# Side-chain choices in a minibinder against a DNA binding protein

The target was a DNA binding protein, or possibly one domain of it: MNMYRVIEMYGDFEPWWFLEGWEEDIVASRKFDQYYDALKYYKTCWFRLEQESPLYKSRSDLMTIFWDPEDQRWCDECDEYLQQYHSLALLQDEQVIPDEKLRSGYEKQTSQERNRSCRMKLK

The starting minibinder was: NFSPEERREIRMALRRAIQQYRDYLEDEGITAQQILRAMRRFGVDEVFRQLEEPGALEALIAQ

Co-folded model of the target and the binder:
Amino acid sequence: MNMYRVIEMYGDFEPWWFLEGWEEDIVASRKFDQYYDALKYYKTCWFRLEQESPLYKSRSDLMTIFWDPEDQRWCDECDEYLQQYHSLALLQDEQVIPDEKLRSGYEKQTSQERNRSCRMKLK
Amino acid sequence: NFSPEERREIRMALRRAIQQYRDYLEDEGITAQQILRAMRRFGVDEVFRQLEEPGALEALIAQ
Repeated sequence: MNMYRVIEMYGDFEPWWFLEGWEEDIVASRKFDQYYDALKYYKTCWFRLEQESPLYKSRSDLMTIFWDPEDQRWCDECDEYLQQYHSLALLQDEQVIPDEKLRSGYEKQTSQERNRSCRMKLK
Repeated sequence: NFSPEERREIRMALRRAIQQYRDYLEDEGITAQQILRAMRRFGVDEVFRQLEEPGALEALIAQ
């Protein structure tokens, strides 16, 4: 029997790196017994977070980052500012969903197409 | 076979590699685990040297 979890994260790294200690970036978490209940909740969170940040990158494996280019935090160890990401992920048994659950229609990001008008203005 | 200090250094190097090359690594589908394994096998300096040239790290990982 699988367990599904939808997590919200905030930190220096996208969720798909799974770096040591990645769980420390989790700011909210909710568990589900049923995949489609988790997916419905993931979509609800997704639309809420989209309204809060100007940029996103959504993947077919049900992970998304949302960010504002102005939301950067100084890193003493790095001697530089690091981009902060609000992130969303749906995990099955604490791992990336299996290939049969990939949703190609979710592979989407803030379009470079919306920025093409800026190049046309520059002629 | 790595000391605690060496493991910490490799962990920090992994974070630096992702910070510096994230767009490239994402575009090529290179995972953190692949980078970590390469750092353990070939050394941190060698991995960063390979990251300076497009395509070089993929060849190293394939070994």

All structures and outcomes here reflect how a prediction model saw the interface, and none was measured in a lab.

## Around the target's W17 and F13

The first mutant combined L25M in the binder's first helix with A32T in its second. Both original residues rested against the target's W17. Computed binding went down, and no reliable pose emerged. A more flexible methionine or a branched threonine may have fitted the tryptophan less well, but their effects could not be separated.

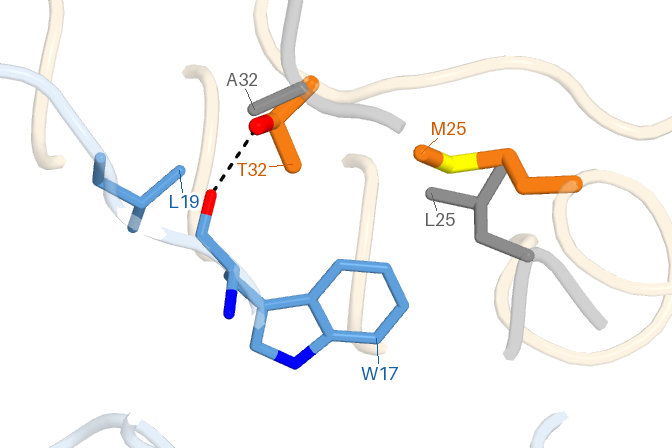
A32T and L25M near target W17 and L19, with old side chains in gray, new ones in orange and target residues in blue. Here and below, any dashes link polar atoms that lie close in one sampled model; some don't hold up in repeat predictions, and the text doesn't count them.

Next, R15Y and A32L were made in the starting design, where R15 lay against the target's F13 and A32 against its W17. This mutant ranked worse. It could not be placed on the target with confidence, so there were no contacts to explain the result.

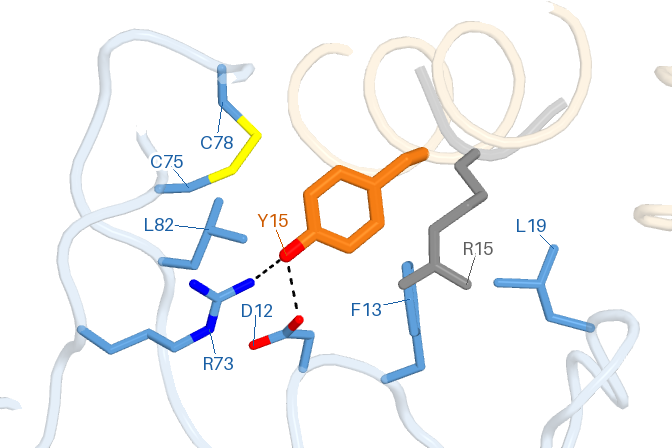
R15Y among target residues including F13, L19, C78 and L82.

Q19R replaced a first-helix glutamine that touched the target's F13 and L82. Predicted affinity increased greatly, and this mutant became the template, the best design so far and the base for further mutations. The arginine kept both contacts, while the binder's R15 gained packing against target L19 and a hydrogen bond to the backbone of target E20. A long, positive side chain probably suited this acidic surface and may also have helped settle R15, one helical turn away.

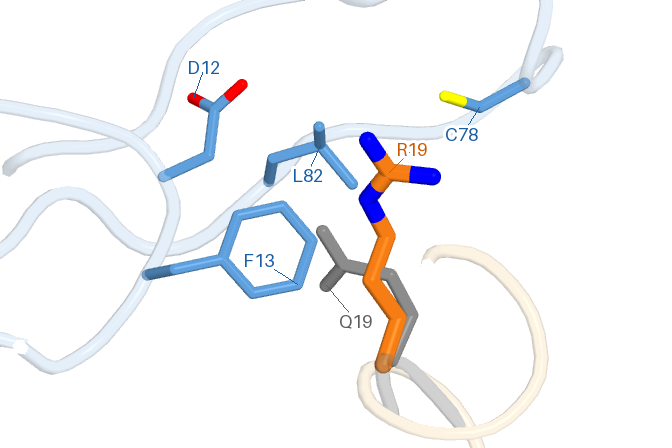
Q19R beside target D12, F13, C78 and L82.

## The first helix and the target's acidic residues

R11K shortened a binder arginine that lay against the target's E20 in a salt bridge, and the accompanying R19Q put glutamine back by target F13 and L82. Computed binding went down sharply. K11 only grazed E20, and Q19 held F13 alone. The binder also lost R15's backbone hydrogen bond and R22's packing against target E14. Undoing Q19R could plausibly account for much of the drop, though R11K was never tested alone.

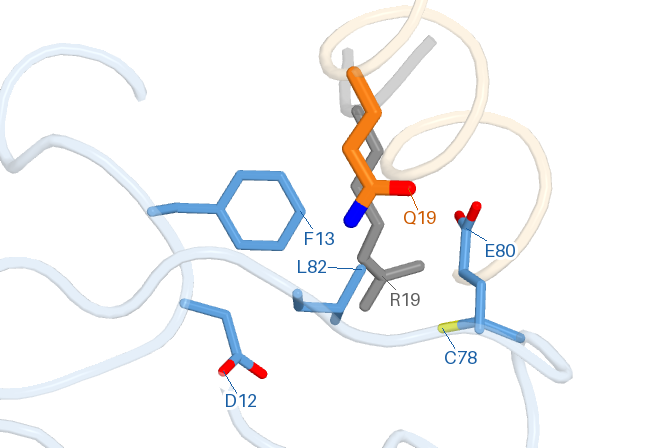
R19Q with target F13, E80 and L82 nearby.

R15M and A32E came next. In the template, R15 touched the target's F13 and L19 and hydrogen-bonded to its E20 backbone, while A32 met its W17. The pair was predicted to be strongly deleterious and gave no trustworthy pose. Methionine cannot donate arginine's side-chain hydrogen bond, and glutamate would bring a charge up to an aromatic ring, so either could have contributed.

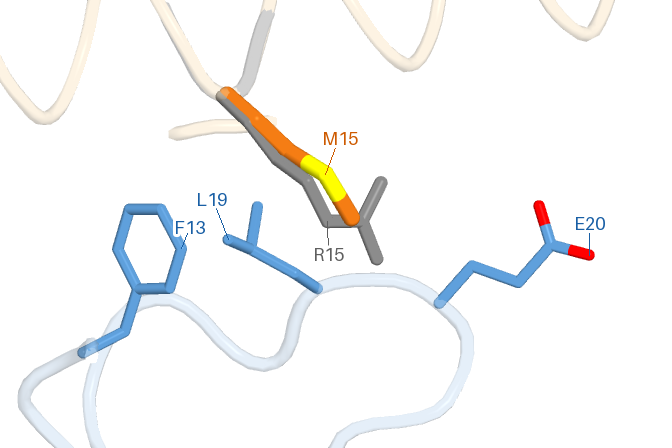
R15M laid onto the template's pose, near target F13, L19 and E20.

R19E reversed the charge of the binder residue lying over the target's F13 and L82. The mutant ranked far worse, and its position on the target was uncertain. Repulsion was a likely cause, since the target's D12 and E80 were close to this site.

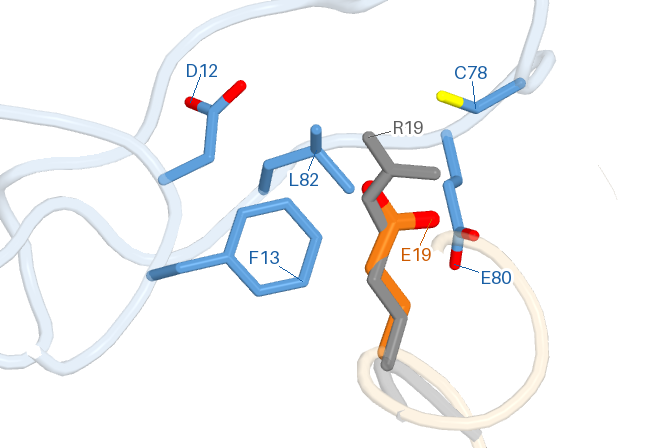
R19E superimposed on the template's pose, with target D12, F13, E80 and L82.

Another mutant joined R15I, at the arginine contacting target F13, L19 and E20, with E26A. The binder's E26 had leaned on the target's W16 and W17 and formed a salt bridge with its K57, although it also sat near the like-charged target E14. Predicted affinity decreased steeply. No dependable pose was available to inspect, but shorter, nonpolar side chains would be expected to give up the polar interactions at both sites.

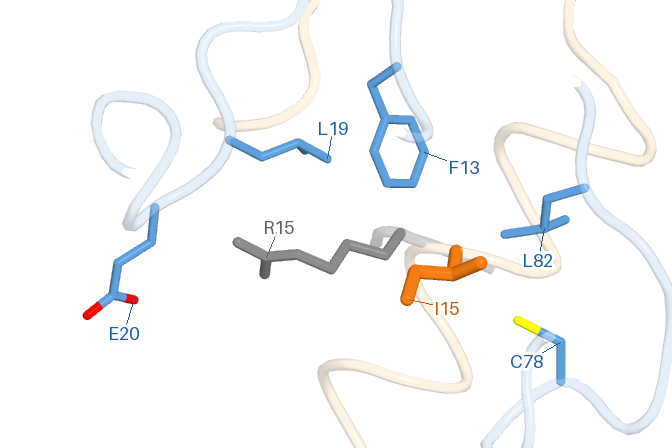
R15I near target F13, L19 and E20.

R11D and D27R swapped charges in opposite directions along the first helix. R11 had been salt-bridged to the target's E20, whereas D27 had no consistent partner on the target. Computed binding went up, and both mutations joined Q19R in the template. The contacts did not explain the gain: D11 now sat near the like charge of E20, and R27 made no lasting contact either. Neither mutation could be credited separately.

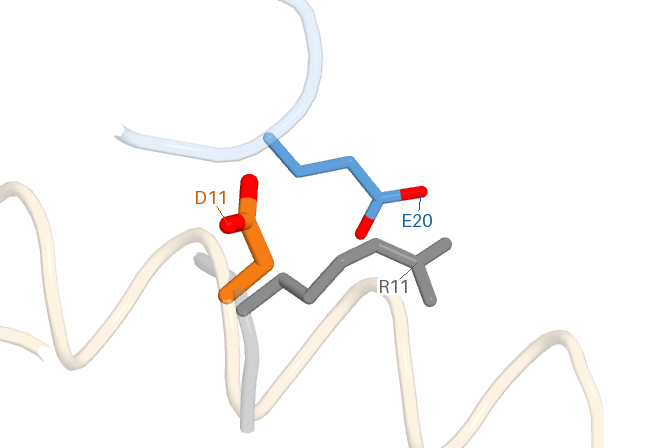
R11D opposite target E20.

In this new template, R19 showed a salt bridge to the target's E80 as well as its contacts with F13 and L82. R19N was tested there together with D11T, which removed the negative charge beside target E20. The combination ranked far worse. T11 hydrogen-bonded to E20, but N19 reached only F13, and the binder's R15 lost touch with target L19. The short, neutral asparagine seemed the likelier cause, given the earlier results at binder position 19.

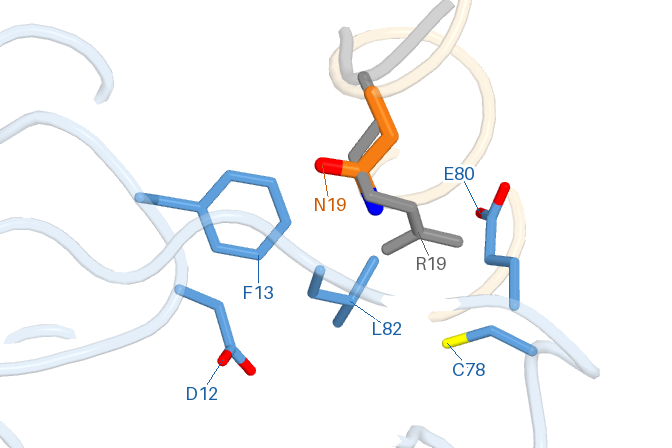
R19N alongside target F13, E80 and L82.

## The edges of the interface

M12H changed a first-helix methionine that touched the target's E77, and A32F enlarged the alanine next to its W17. Together they were predicted to be highly deleterious. H12 had no stable contact, while F32 spread over target W17, F18 and L19. Losing the methionine's packing, forcing a ring into a tight space, or both may have outweighed the broader contact.

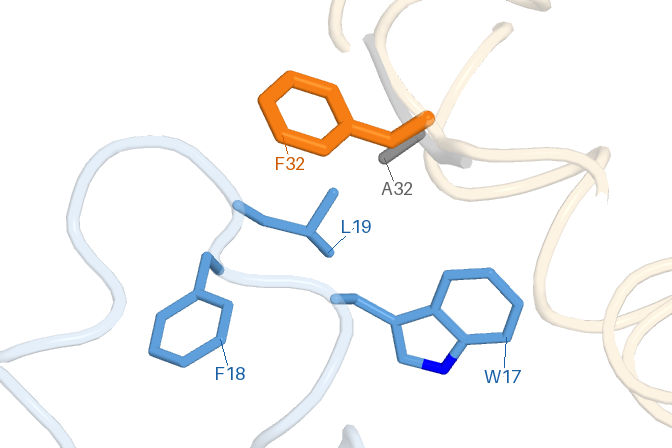
A32F by target W17, F18 and L19.

D11H on its own replaced the binder aspartate facing the target's E20. Predicted affinity decreased, even though the histidine both lay against E20 and hydrogen-bonded to it. The contacts offered no reason for this, and they show that relieving an apparent charge conflict need not improve a prediction.

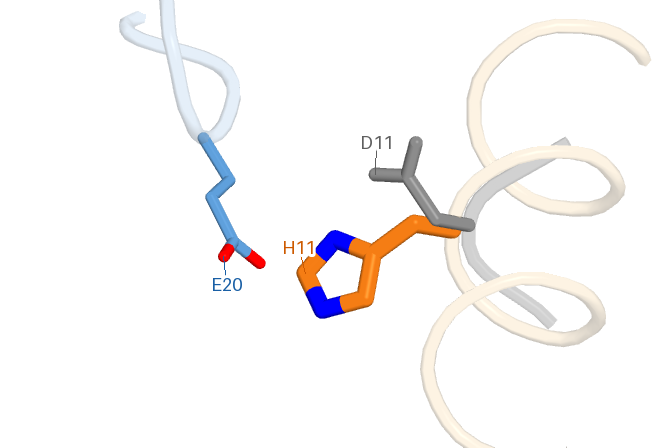
D11H next to target E20.

A17T altered a first-helix alanine with no persistent target contact. It was predicted to be neutral, and the template kept its alanine. The threonine did not engage the target either, which probably explains why it mattered so little.

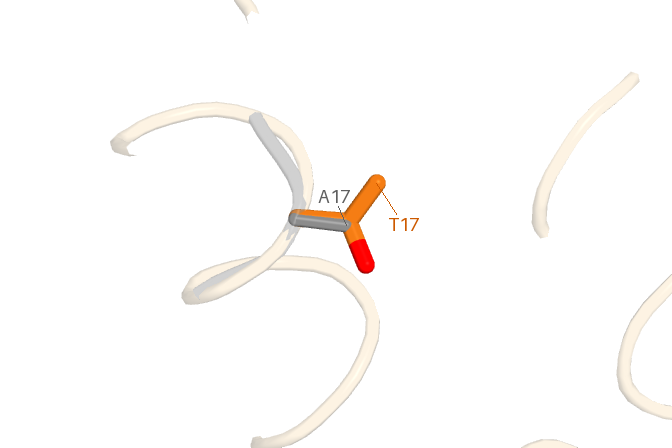
A17T on the binder, with no target residue close enough to draw.

## The salt bridges to the target's E80 and K57

R19K kept the positive charge of the binder residue that touched target F13 and L82 and paired with E80. Computed binding went down. Lysine preserved all those interactions, and the binder's E26 even gained a hydrogen bond to target W16, so no lost contact accounted for the result. Arginine's flat guanidinium group may simply have fitted this site better than lysine's compact amine.

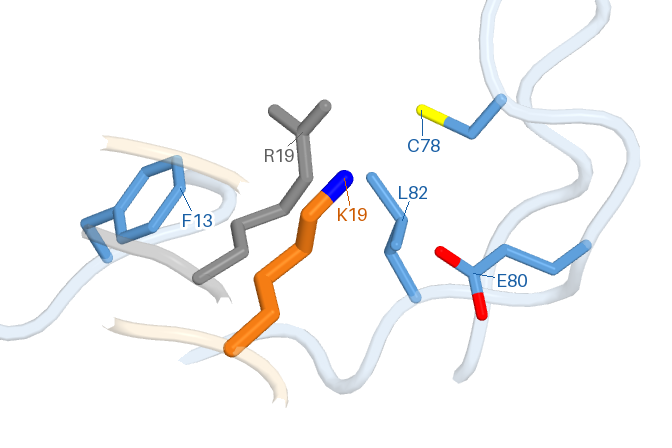
R19K among target F13, C78, E80 and L82.

E26Q neutralized the binder glutamate that bridged to target K57 and rested on W16 and W17, while A32K lengthened the alanine beside W17. The mutant ranked worse. Q26 hydrogen-bonded to target E14 and K57 but no longer packed against the tryptophans, and K32 hydrogen-bonded to the backbone of target W17 and F18. These bonds apparently did not repay the lost packing and salt bridge.

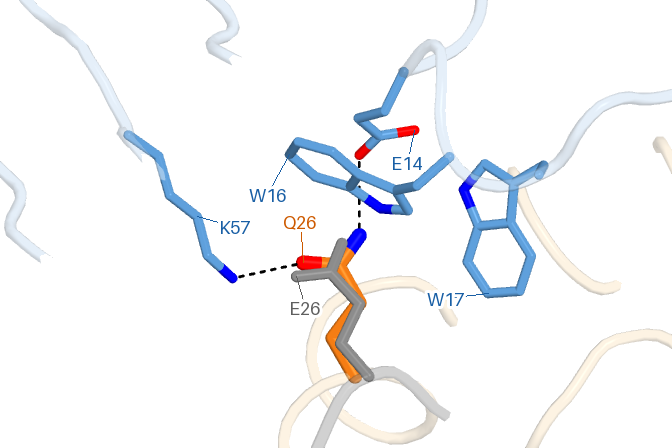
E26Q near target E14, W16, W17 and K57.

E26D kept the charge but shortened the same residue, which sat among the target's E14, W16, W17 and K57. Predicted affinity was about unchanged, and E26 stayed in the template. D26 retained W16 and K57, added a salt bridge to target R59, and no longer approached E14 or W17. The binder's R22 also picked up contact with target Y85. The gains and losses may have roughly cancelled.

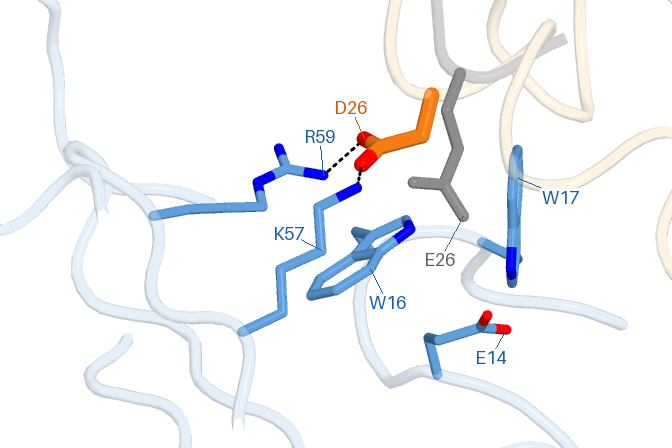
E26D with target W16, W17, K57 and R59 nearby.

## The hydrophobic patch at the target's F13, W17 and L19

I18M was paired with A32Y. The binder's I18 had nestled among target F13, W17 and L19, with A32 also against W17. Computed binding went down a long way. M18 lost F13, and Y32 left W17 for target L19 and E20, hydrogen-bonding to the E20 backbone. Elsewhere, binder L14 lost target L19, while binder E26 moved clear of target E14 and paired with R59. Such scattered changes suggested a shifted interface, though neither mutation could be singled out.

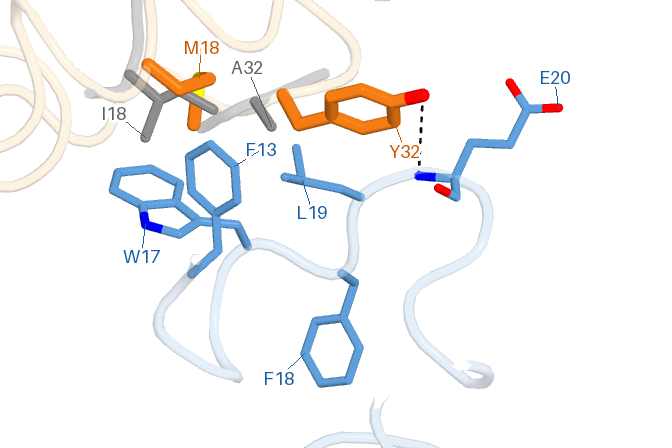
I18M and A32Y beside target F13, W17, F18, L19 and E20.

R19F and E26Q removed the binder charges that paired with the target's E80 and K57, respectively. This mutant ranked far worse. F19 made broad contact with target D12, F13, C78 and L82, and Q26 stayed against W16 and W17 while hydrogen-bonding to E14 and K57. With packing still extensive, the loss of one or both salt bridges was a reasonable explanation.

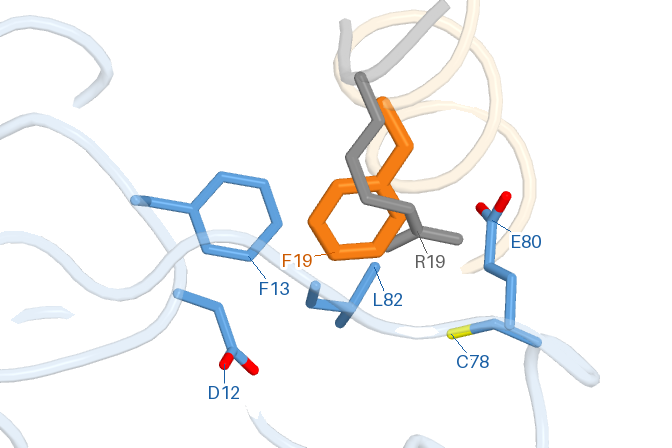
R19F among target D12, F13, C78, E80 and L82.

A32I changed only the second-helix alanine that touched the target's W17. It was predicted to be severely deleterious. Isoleucine still touched W17, so the likely problem was its bulk, which may have kept the helix from approaching as closely. This was consistent with the poorer ranking of every double mutant that had enlarged A32.

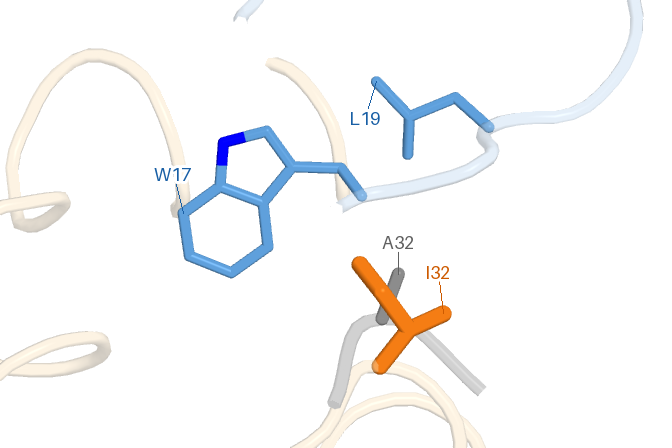
A32I next to target W17 and L19.

I18L substituted an isomer for the binder isoleucine set among target F13, W17 and L19. Predicted affinity decreased. Leucine reached the same residues, and binder E26 gained a salt bridge to target R59, but binder L25 came away from W17. Moving the side chain's branch point probably disturbed the shared packing around that tryptophan.

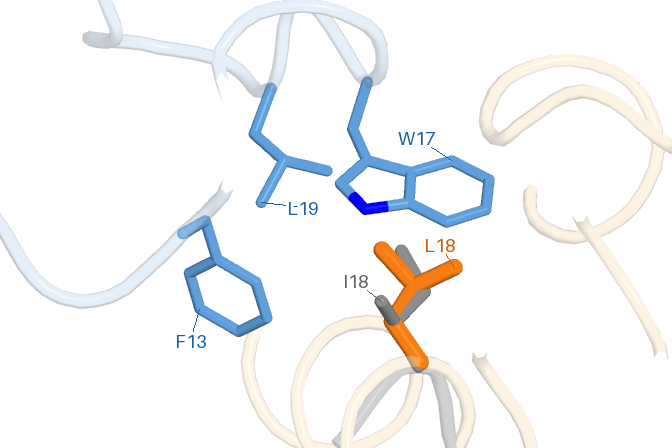
I18L among target F13, W17 and L19.

## The interface as a whole

The best design overall carried R11D, Q19R and D27R. It ranked far better than the starting design and had a confidently predicted interface.

Its sequence was: NFSPEERREIDMALRRAIRQYRDYLEREGITAQQILRAMRRFGVDEVFRQLEEPGALEALIAQ

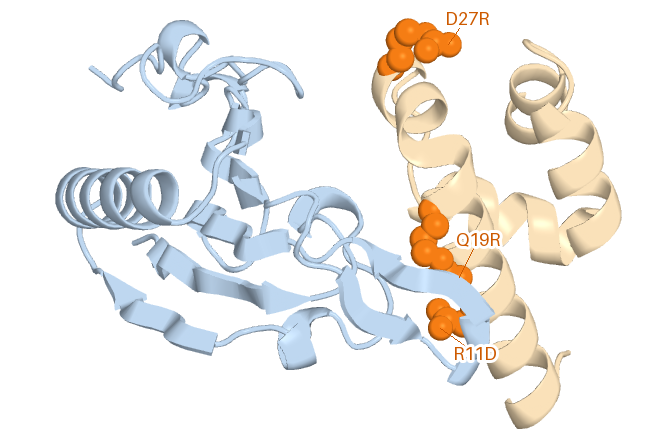
The whole final complex, with the target in pale blue, the binder in pale orange and side chains that differ from the start as orange spheres.

Against this target, the predictions favored a helix laid across the hydrophobic F13, W17 and L19, with charged side chains reaching the surrounding surface. On the binder, L14, I18 and L25 supplied the nonpolar packing, joined by A32 from the second helix. Shape appeared to matter here: isoleucine was preferred to leucine at position 18, and no larger residue tried at position 32 appeared in a mutant that matched its template.

The clearest preference was for arginine at binder position 19, where it could lie over target F13 and L82 and pair with E80. Even lysine fell short. The predictions also supported keeping R15 and M12, although these were only changed alongside other residues. R22, never mutated, held a salt bridge to target E14. Position 26 accepted either glutamate or aspartate facing target K57, and position 17 tolerated threonine. D11 and R27 were favored as a pair, for reasons the contacts left open.

The predictions argued against an acidic or neutral residue at binder position 19, added bulk at position 32, and reshaping the packing around target W17. They also gave little reason to chase extra contacts for their own sake, since several mutants gained hydrogen bonds or packing and still ranked worse.